# Nanobody substitutions against the poxvirus protein OPG175

The target was the Cu-Zn superoxide dismutase-like protein OPG175 from Chordopoxvirinae: MAVCIIDHDNIRGVIYFEPVHGKDKVLGSVIGLKSGTYSLIIHRYGDISQGCDSIGSPEIFIGNIFVNRYGVAYVYLDTDVNISTIIGKALSISKNDQRLACGVIGISYINEKIIHFLTINENGV

The starting binder was a 121-residue nanobody: QVQLVESGGALVQPGGSLRLSCAASGFTISNAYMRWYRQAPGKEREWVAGILVIMDLMSYEDSVKGRFTISRDDARNTVYLQMNSLKPEDTAVYYCAKPPNGYSDDNFEYWGQGTQVTVSS

Backbone model:
């Protein structure tokens, strides 16, 4: 399992990549964004030394996330990405070709309480 | 039944501090995104701070960042807003709010009754 921490200006988030039978899952939450639709994109480099300017070219479009009128996105997506190949790369939250936030993808320590919460909140639990 | 009760509002001098409390019942805050709003006389209600409790994620409106801190006490099912370096423009009724969880069809945001904060010399 992989995880990306977003801590960029006022944008905060945690995104997990969970291996499951069938399609893998992208699970998480992001707060601090204006309402609207944003893209999750994996980039070539996990280099945030210049913020989101150093992460390189987009490589993989993961999917769209929706930020509701309260400024929160509850992320729950299927993905075909091979989780082992993205470790050490960057994930961005982007809109209109602008990278609004980004973070490095690392190996996740599993927290069953958080995963359970993220799994059931797709249905508003 | 969801219920939110704010307390801790007071009259304070500029530069002072207050801690607001939001006691929640009818749900567990650990599963919620909790927000503080404020409304000054004659103005629209504005977002101040939010906390997604289980993820320990906090975000702030630019004018309060560095001065205000949102936090929680899971055992008391309570969210706090610590307000430091208070300014006259912070004068408002402060509301605690619970937006709908996840992608629920429940679009209703629950509000408390508010607590008055007044910052004047």
């Amino acid at each position: 399992m992989a995880v990306c921490i977003i801590d960029h200006d006022n944008i905060r988030g945690v995104i997990y990549f969970e291996p499951v039978h069938g399609k893998d899952k992208v699970l998480g939450s992001v707060i601090g964004l204006k309402s609207g639709t944003y893209s999750l994109i994996i980039h070539r480099y996990g280099d945030i030394s210049q913020g989101c300017d150093s992460i390189g070219s987009p490589e993989i479009f993961i999917g769209n996330i929706f930020v509701n009128r309260y400024g929160v996105a509850y992320v729950y997506l299927d993905t075909d990405v091979n989780i082992s190949t993205i470790i050490g790369k960057a994930l961005s939250i982007s809109k209109n070709d602008q990278r609004l936030a980004c973070g490095v993808i690392g190996i996740s320590y599993i927290n069953e309480k958080i995963i359970h919460f993220l799994t059931i909140n797709e249905n508003g639990v | 039944q969801v219920q939110l009760v704010e307390s801790g509002g007071a009259l304070v001098q500029p530069g002072g501090s207050l801690r607001l409390s939001c006691a929640a019942s009818g749900f567990t805050i650990s599963n919620a995104y909790m927000r503080w709003y404020r409304q000054a006389p004659g103005k629209e209600r504005e977002w101040v701070a939010g906390i997604l409790v289980i993820m320990d994620l906090m975000s702030y409106e630019d004018s309060v960042k560095g001065r205000f801190t949102i936090s929680r006490d899971d055992a008391r099912n309570t969210v706090y807003l610590q307000m430091n370096s208070l300014k006259p423009e912070d004068t408002a009724v402060y509301y605690c709010a619970k937006p709908p969880n996840g992608y629920s069809d429940d679009n209703f945001e629950y509000w408390g009754q508010g607590t008055q904060v007044t910052v004047s010399s």

The site lay across target strands carrying V14, I31, V72 and Y74, bordered by loop residues N10 and Y70 and by a helix bearing I114, F117 and L118. Numbering is sequential along each chain, rather than by an antibody scheme. All structures and binding effects were computed, not measured, and may be mistaken.

## CDR2 and CDR3 around the target strands

Trial 1 made S59T in CDR2, where serine hydrogen-bonded to the backbone of target N10 and rested against target I31. The variant was predicted to be about as able to bind as the start, which remained the working design. Threonine kept both contacts, and its extra methyl group apparently added little.

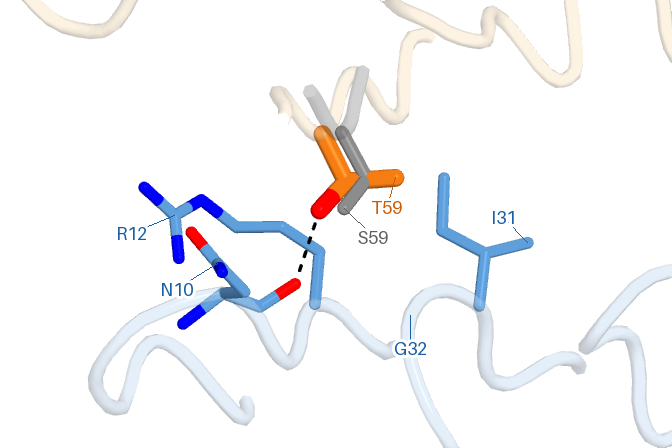
S59T near target N10, R12, I31 and G32, with the old side chain gray, the new one orange and target residues blue. In every panel, a dashed line is a polar contact in that particular model; the text counts only contacts that most of the models share.

Trial 2 made M55I in CDR2, replacing a methionine that lay against target V14 and I114. Under this substitution, predicted affinity fell sharply. The variant could not be placed reliably on the target. Isoleucine is also hydrophobic, so its branching next to the backbone may have been the difficulty.

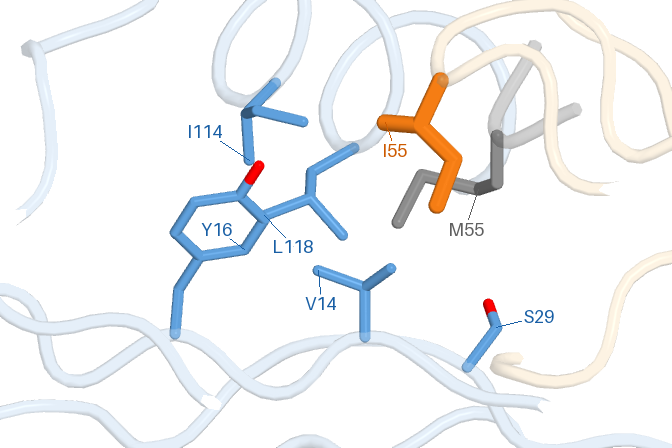
M55I near target V14, Y16, S29, I114 and L118.

Trial 3 made G102P in CDR3, where glycine only grazed target Y74 and N121. With proline introduced, the nanobody became a weaker binder in the model. No dependable pose emerged, so contacts could not explain the loss, though proline may have restricted the loop's shape.

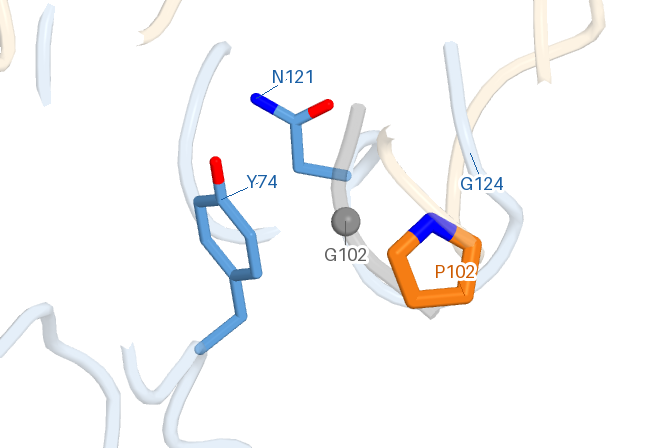
G102P laid onto the earlier design's pose, near target Y74, N121 and G124.

Trial 4 combined S59T with P99A in CDR3. The serine touched target N10 and I31, and the proline leaned on target Y70. The variant showed better predicted binding and became the working design. Both new residues kept the old contacts. Since S59T alone had been neutral, P99A was the likelier contributor, perhaps by relaxing the base of CDR3.

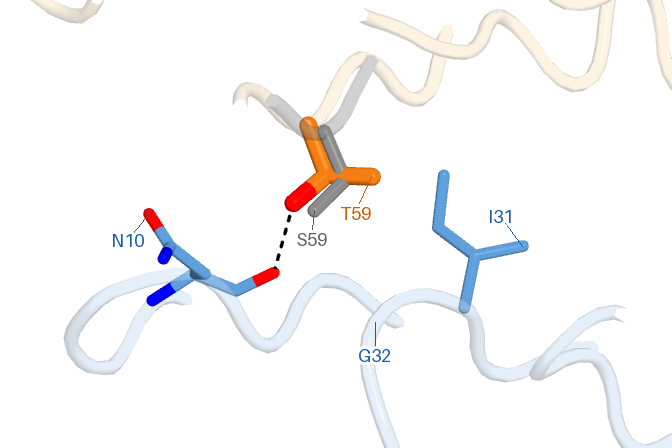
S59T, one of the paired substitutions, near target N10, I31 and G32.

Trial 5 paired L52V with N101M. The leucine sat against target I31, while the asparagine brushed target Y74. The pair was expected to leave the binder about as able to bind, and was not kept. M101 reached target V72 and F117, and new hydrogen bonds formed to target N68 and Y70, but V52 and binder Y33 drew away from target I31. Gains and losses may have cancelled.

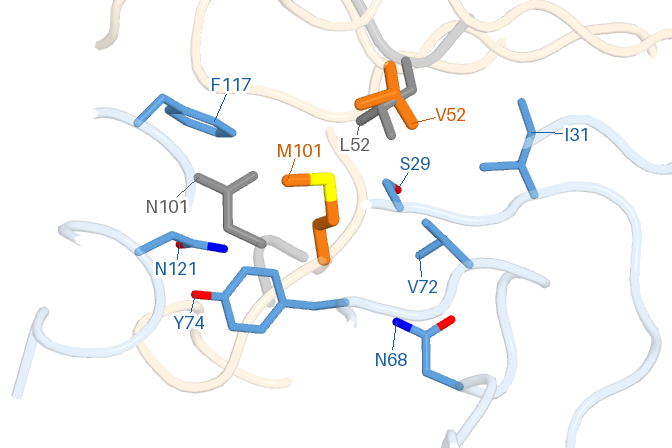
L52V and N101M near target S29, I31, N68, V72, Y74 and F117.

## The surface from target I31 to F117

Trial 6 made Y33F in CDR1, where tyrosine covered target I31 and V72. Computed affinity dropped steeply. Phenylalanine still touched both residues and also target Y70, so the contacts did not explain the drop. The missing hydroxyl may have helped organize the binder's own loops.

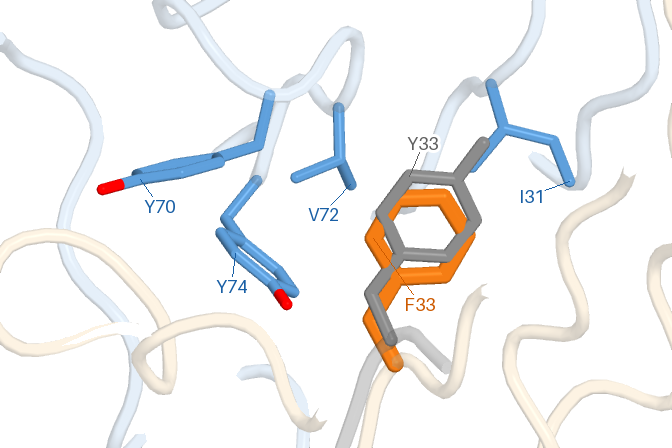
Y33F near target I31, Y70, V72 and Y74.

Trial 7 made M55T and L57N in CDR2. Methionine had contacted target V14, I114 and L118, and leucine had spanned target R12, G13, V14 and I31. Once both were introduced, the modelled binder became weaker. Both new residues hydrogen-bonded to target S29, and N57 also to the target R12 backbone. However, position 55 left the helix, and binder T59 and Y60 lost their bonds to target N10. The new polar contacts apparently did not repay these losses.

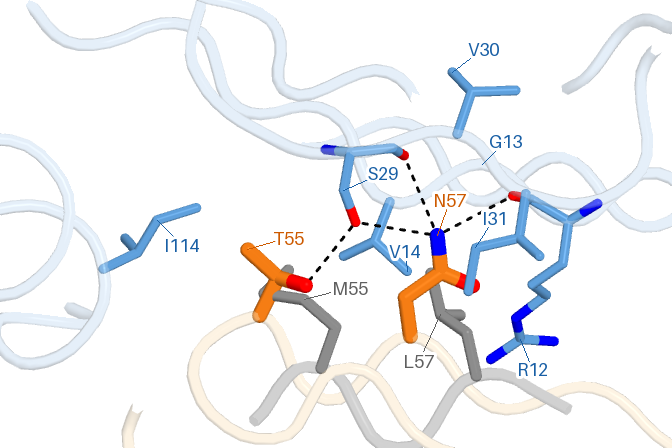
M55T and L57N near target R12, G13, V14, S29, I31 and I114.

Trial 8 made N31L in CDR1 and N101L in CDR3. The first asparagine lay against target F117, and the second skimmed target Y74. The variant showed poorer predicted binding. L31 kept the F117 contact, and L101 reached target V72, F117 and N123. The added contacts did not account for the decline, which could not be assigned to either substitution.

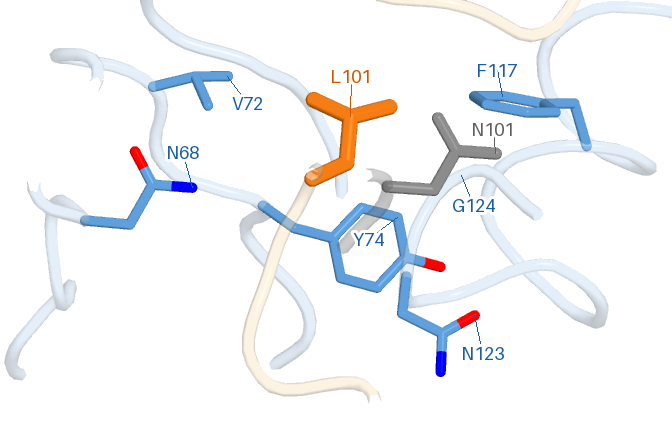
N101L near target N68, V72, Y74, F117 and N123.

## CDR3 beside target Y74

Trial 9 made N101G alone, removing the side chain that lightly touched target Y74. This was predicted to leave the nanobody better able to bind, and it joined the working design. Glycine itself made little contact, but binder Y103 gained hydrogen bonds to target S29 and the G28 backbone, plus contact with target L118. Binder N107 lost a bond to target R69. Glycine's flexibility probably let the loop seat Y103 more favorably.

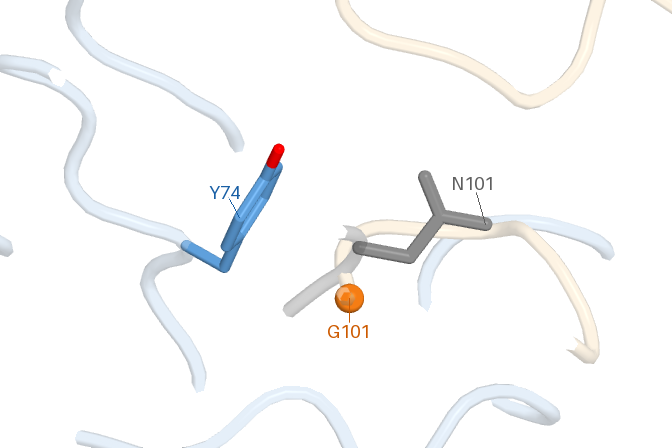
N101G beside target Y74.

Trial 10 revisited G102P, now that the glycine's backbone hydrogen-bonded to target N123. Under proline, predicted affinity went down. P102 met target Y74 and F117 and made a backbone bond to target N121, but binder Y103 lost its bonds to target G28 and S29. Proline had now fared worse in two backgrounds, suggesting that this turn needed backbone freedom.

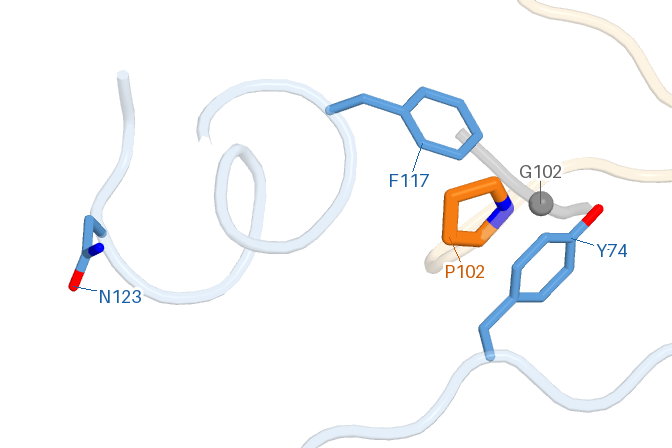
G102P near target Y74, F117 and N123.

## The target R12 strand and Y70 loop

Trial 11 made L57T, where leucine lay across target R12, G13, S29 and I31. With threonine introduced, the nanobody became a far weaker binder in the prediction. Its placement was uncertain. A shorter, more polar side chain probably could not cover the strand surface left open by target G13.

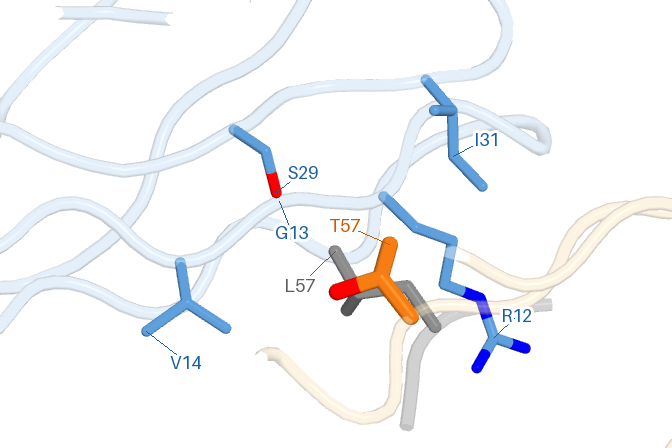
L57T near target R12, G13, V14, S29 and I31.

Trial 12 combined Y33N with L57Y. The tyrosine had touched target I31, Y70 and V72, and the leucine target R12, G13, S29 and I31. The variant showed much poorer computed binding and gave no trustworthy pose. Either substitution could have been responsible, since both positions had been sensitive when changed alone.

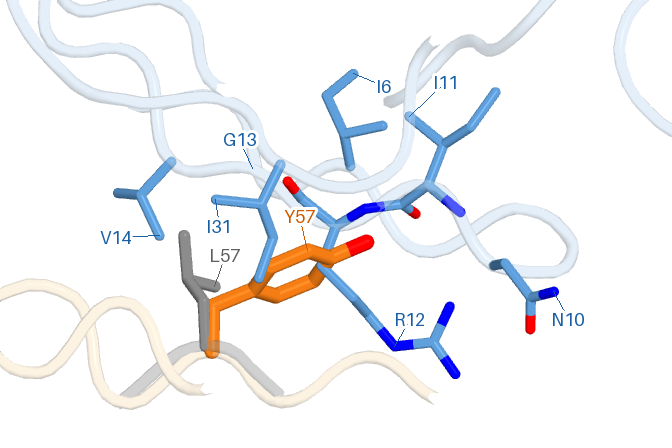
L57Y laid onto the earlier design's pose, near target N10, R12, G13, V14 and I31.

Trial 13 made A99S, where alanine rested on target Y70. The variant was expected to be less able to bind. Serine kept that contact, but binder E109 lost its salt bridge to target R69. A hydroxyl may have disturbed a spot better served by a small nonpolar group.

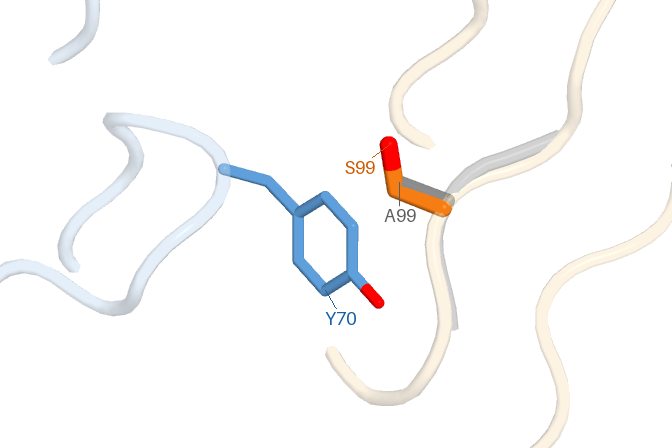
A99S beside target Y70.

## The target helix and neighboring strands

Trial 14 made N31W in CDR1 and G50M in CDR2. The old residues had only glancing contact with target F117 and I31, respectively. Under the pair, modelled affinity fell heavily, and no reliable arrangement of the complex emerged. Both substitutions added bulk, so crowding at either position was plausible.

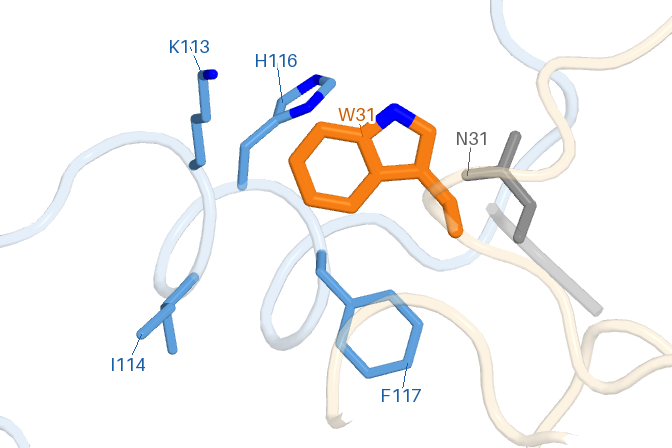
N31W near target K113, I114, H116 and F117.

Trial 15 made V53G and M55F in CDR2. The valine had no consistent target contact, and the methionine now touched target V14. Once both were introduced, the nanobody became a tighter predicted binder, and both entered the working design. G53 stayed out of contact, while F55 spread over target V14, Y16, G28 and S29, although binder L52 lost target I31. A flat ring probably suited this strand surface, but glycine could also have helped by reshaping the loop.

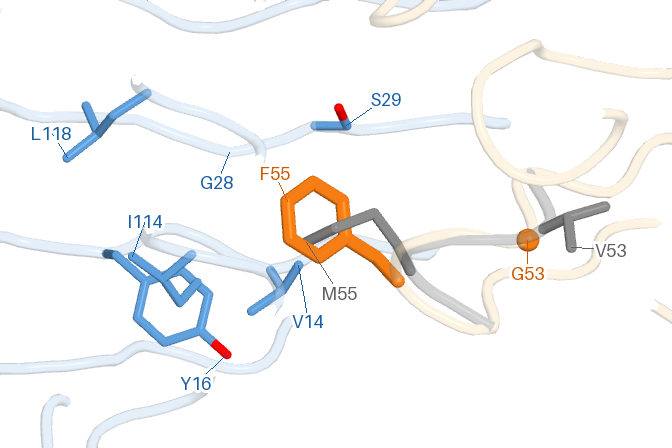
V53G and M55F with target V14, Y16, G28, S29, I114 and L118.

Trial 16 made Y103H in CDR3. Tyrosine had hydrogen-bonded to target S29 and the G28 backbone while lying against target Y74 and F117. The variant showed poorer predicted binding. Histidine instead touched target G124 and bonded to its backbone. The smaller ring probably lacked the reach to join the aromatic patch to the strand's hydrogen-bonding groups.

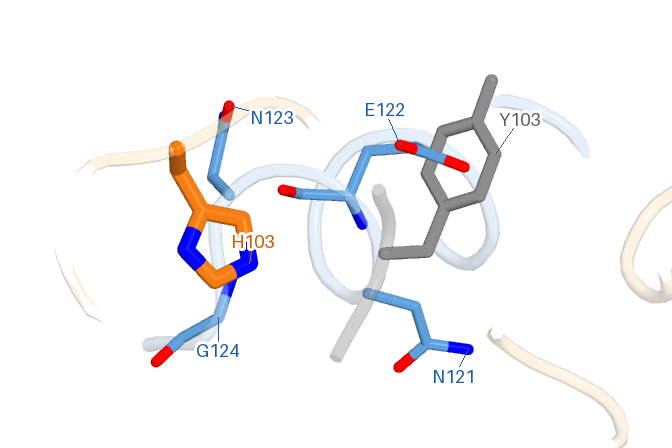
Y103H with the old binder laid onto the new pose, near target N121, E122, N123 and G124.

## CDR1 beside target Y70

Trial 17 made R35L, where arginine lay against target Y70 and hydrogen-bonded to its backbone. The variant was predicted to be better able to bind and became the working design. Leucine gave up the bond but kept the packing. Binder Y37 also reached target Y70, and binder L52 regained target I31. A compact nonpolar residue may have let the target's ring settle closer to the framework.

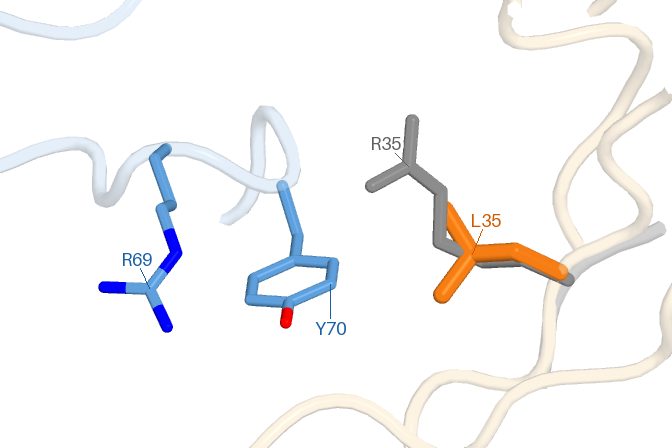
R35L near target R69 and Y70.

## The whole interface

The best design carried R35L, V53G, M55F, S59T, P99A and N101G, and was predicted to bind far better than the start, with a confidently modelled interface.

Its sequence was: QVQLVESGGALVQPGGSLRLSCAASGFTISNAYMLWYRQAPGKEREWVAGILGIFDLMTYEDSVKGRFTISRDDARNTVYLQMNSLKPEDTAVYYCAKAPGGYSDDNFEYWGQGTQVTVSS

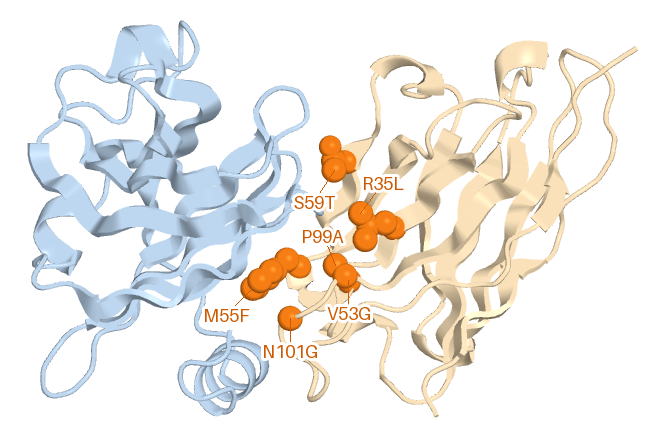
The final complex, with the target pale blue, the binder pale orange and side chains that differ from the start as orange spheres.

The predictions favored a largely nonpolar seat for target Y70, formed by binder L35, Y37, A99, P100 and W111, with binder E109 pairing with target R69 alongside. Across the target strands, they favored tyrosine at binder position 33, leucine at 57, and phenylalanine at 55 together with glycine at 53. In CDR3, they favored glycines at 101 and 102 and a tyrosine at 103 that both bonded to target G28 and S29 and met target Y74, F117 and L118. Binder T59, Y60, D62 and K65 held target N10 through hydrogen bonds, and serine and threonine at 59 had performed alike.

The predictions argued against phenylalanine at binder position 33, isoleucine at 55, threonine at 57, serine at 99, proline at 102 and histidine at 103. They also disfavored making 55 and 57 polar together, or enlarging 31 and 50 together. Extra hydrogen bonds or hydrophobic contacts did not reliably improve predicted binding, particularly when established contacts were lost in exchange.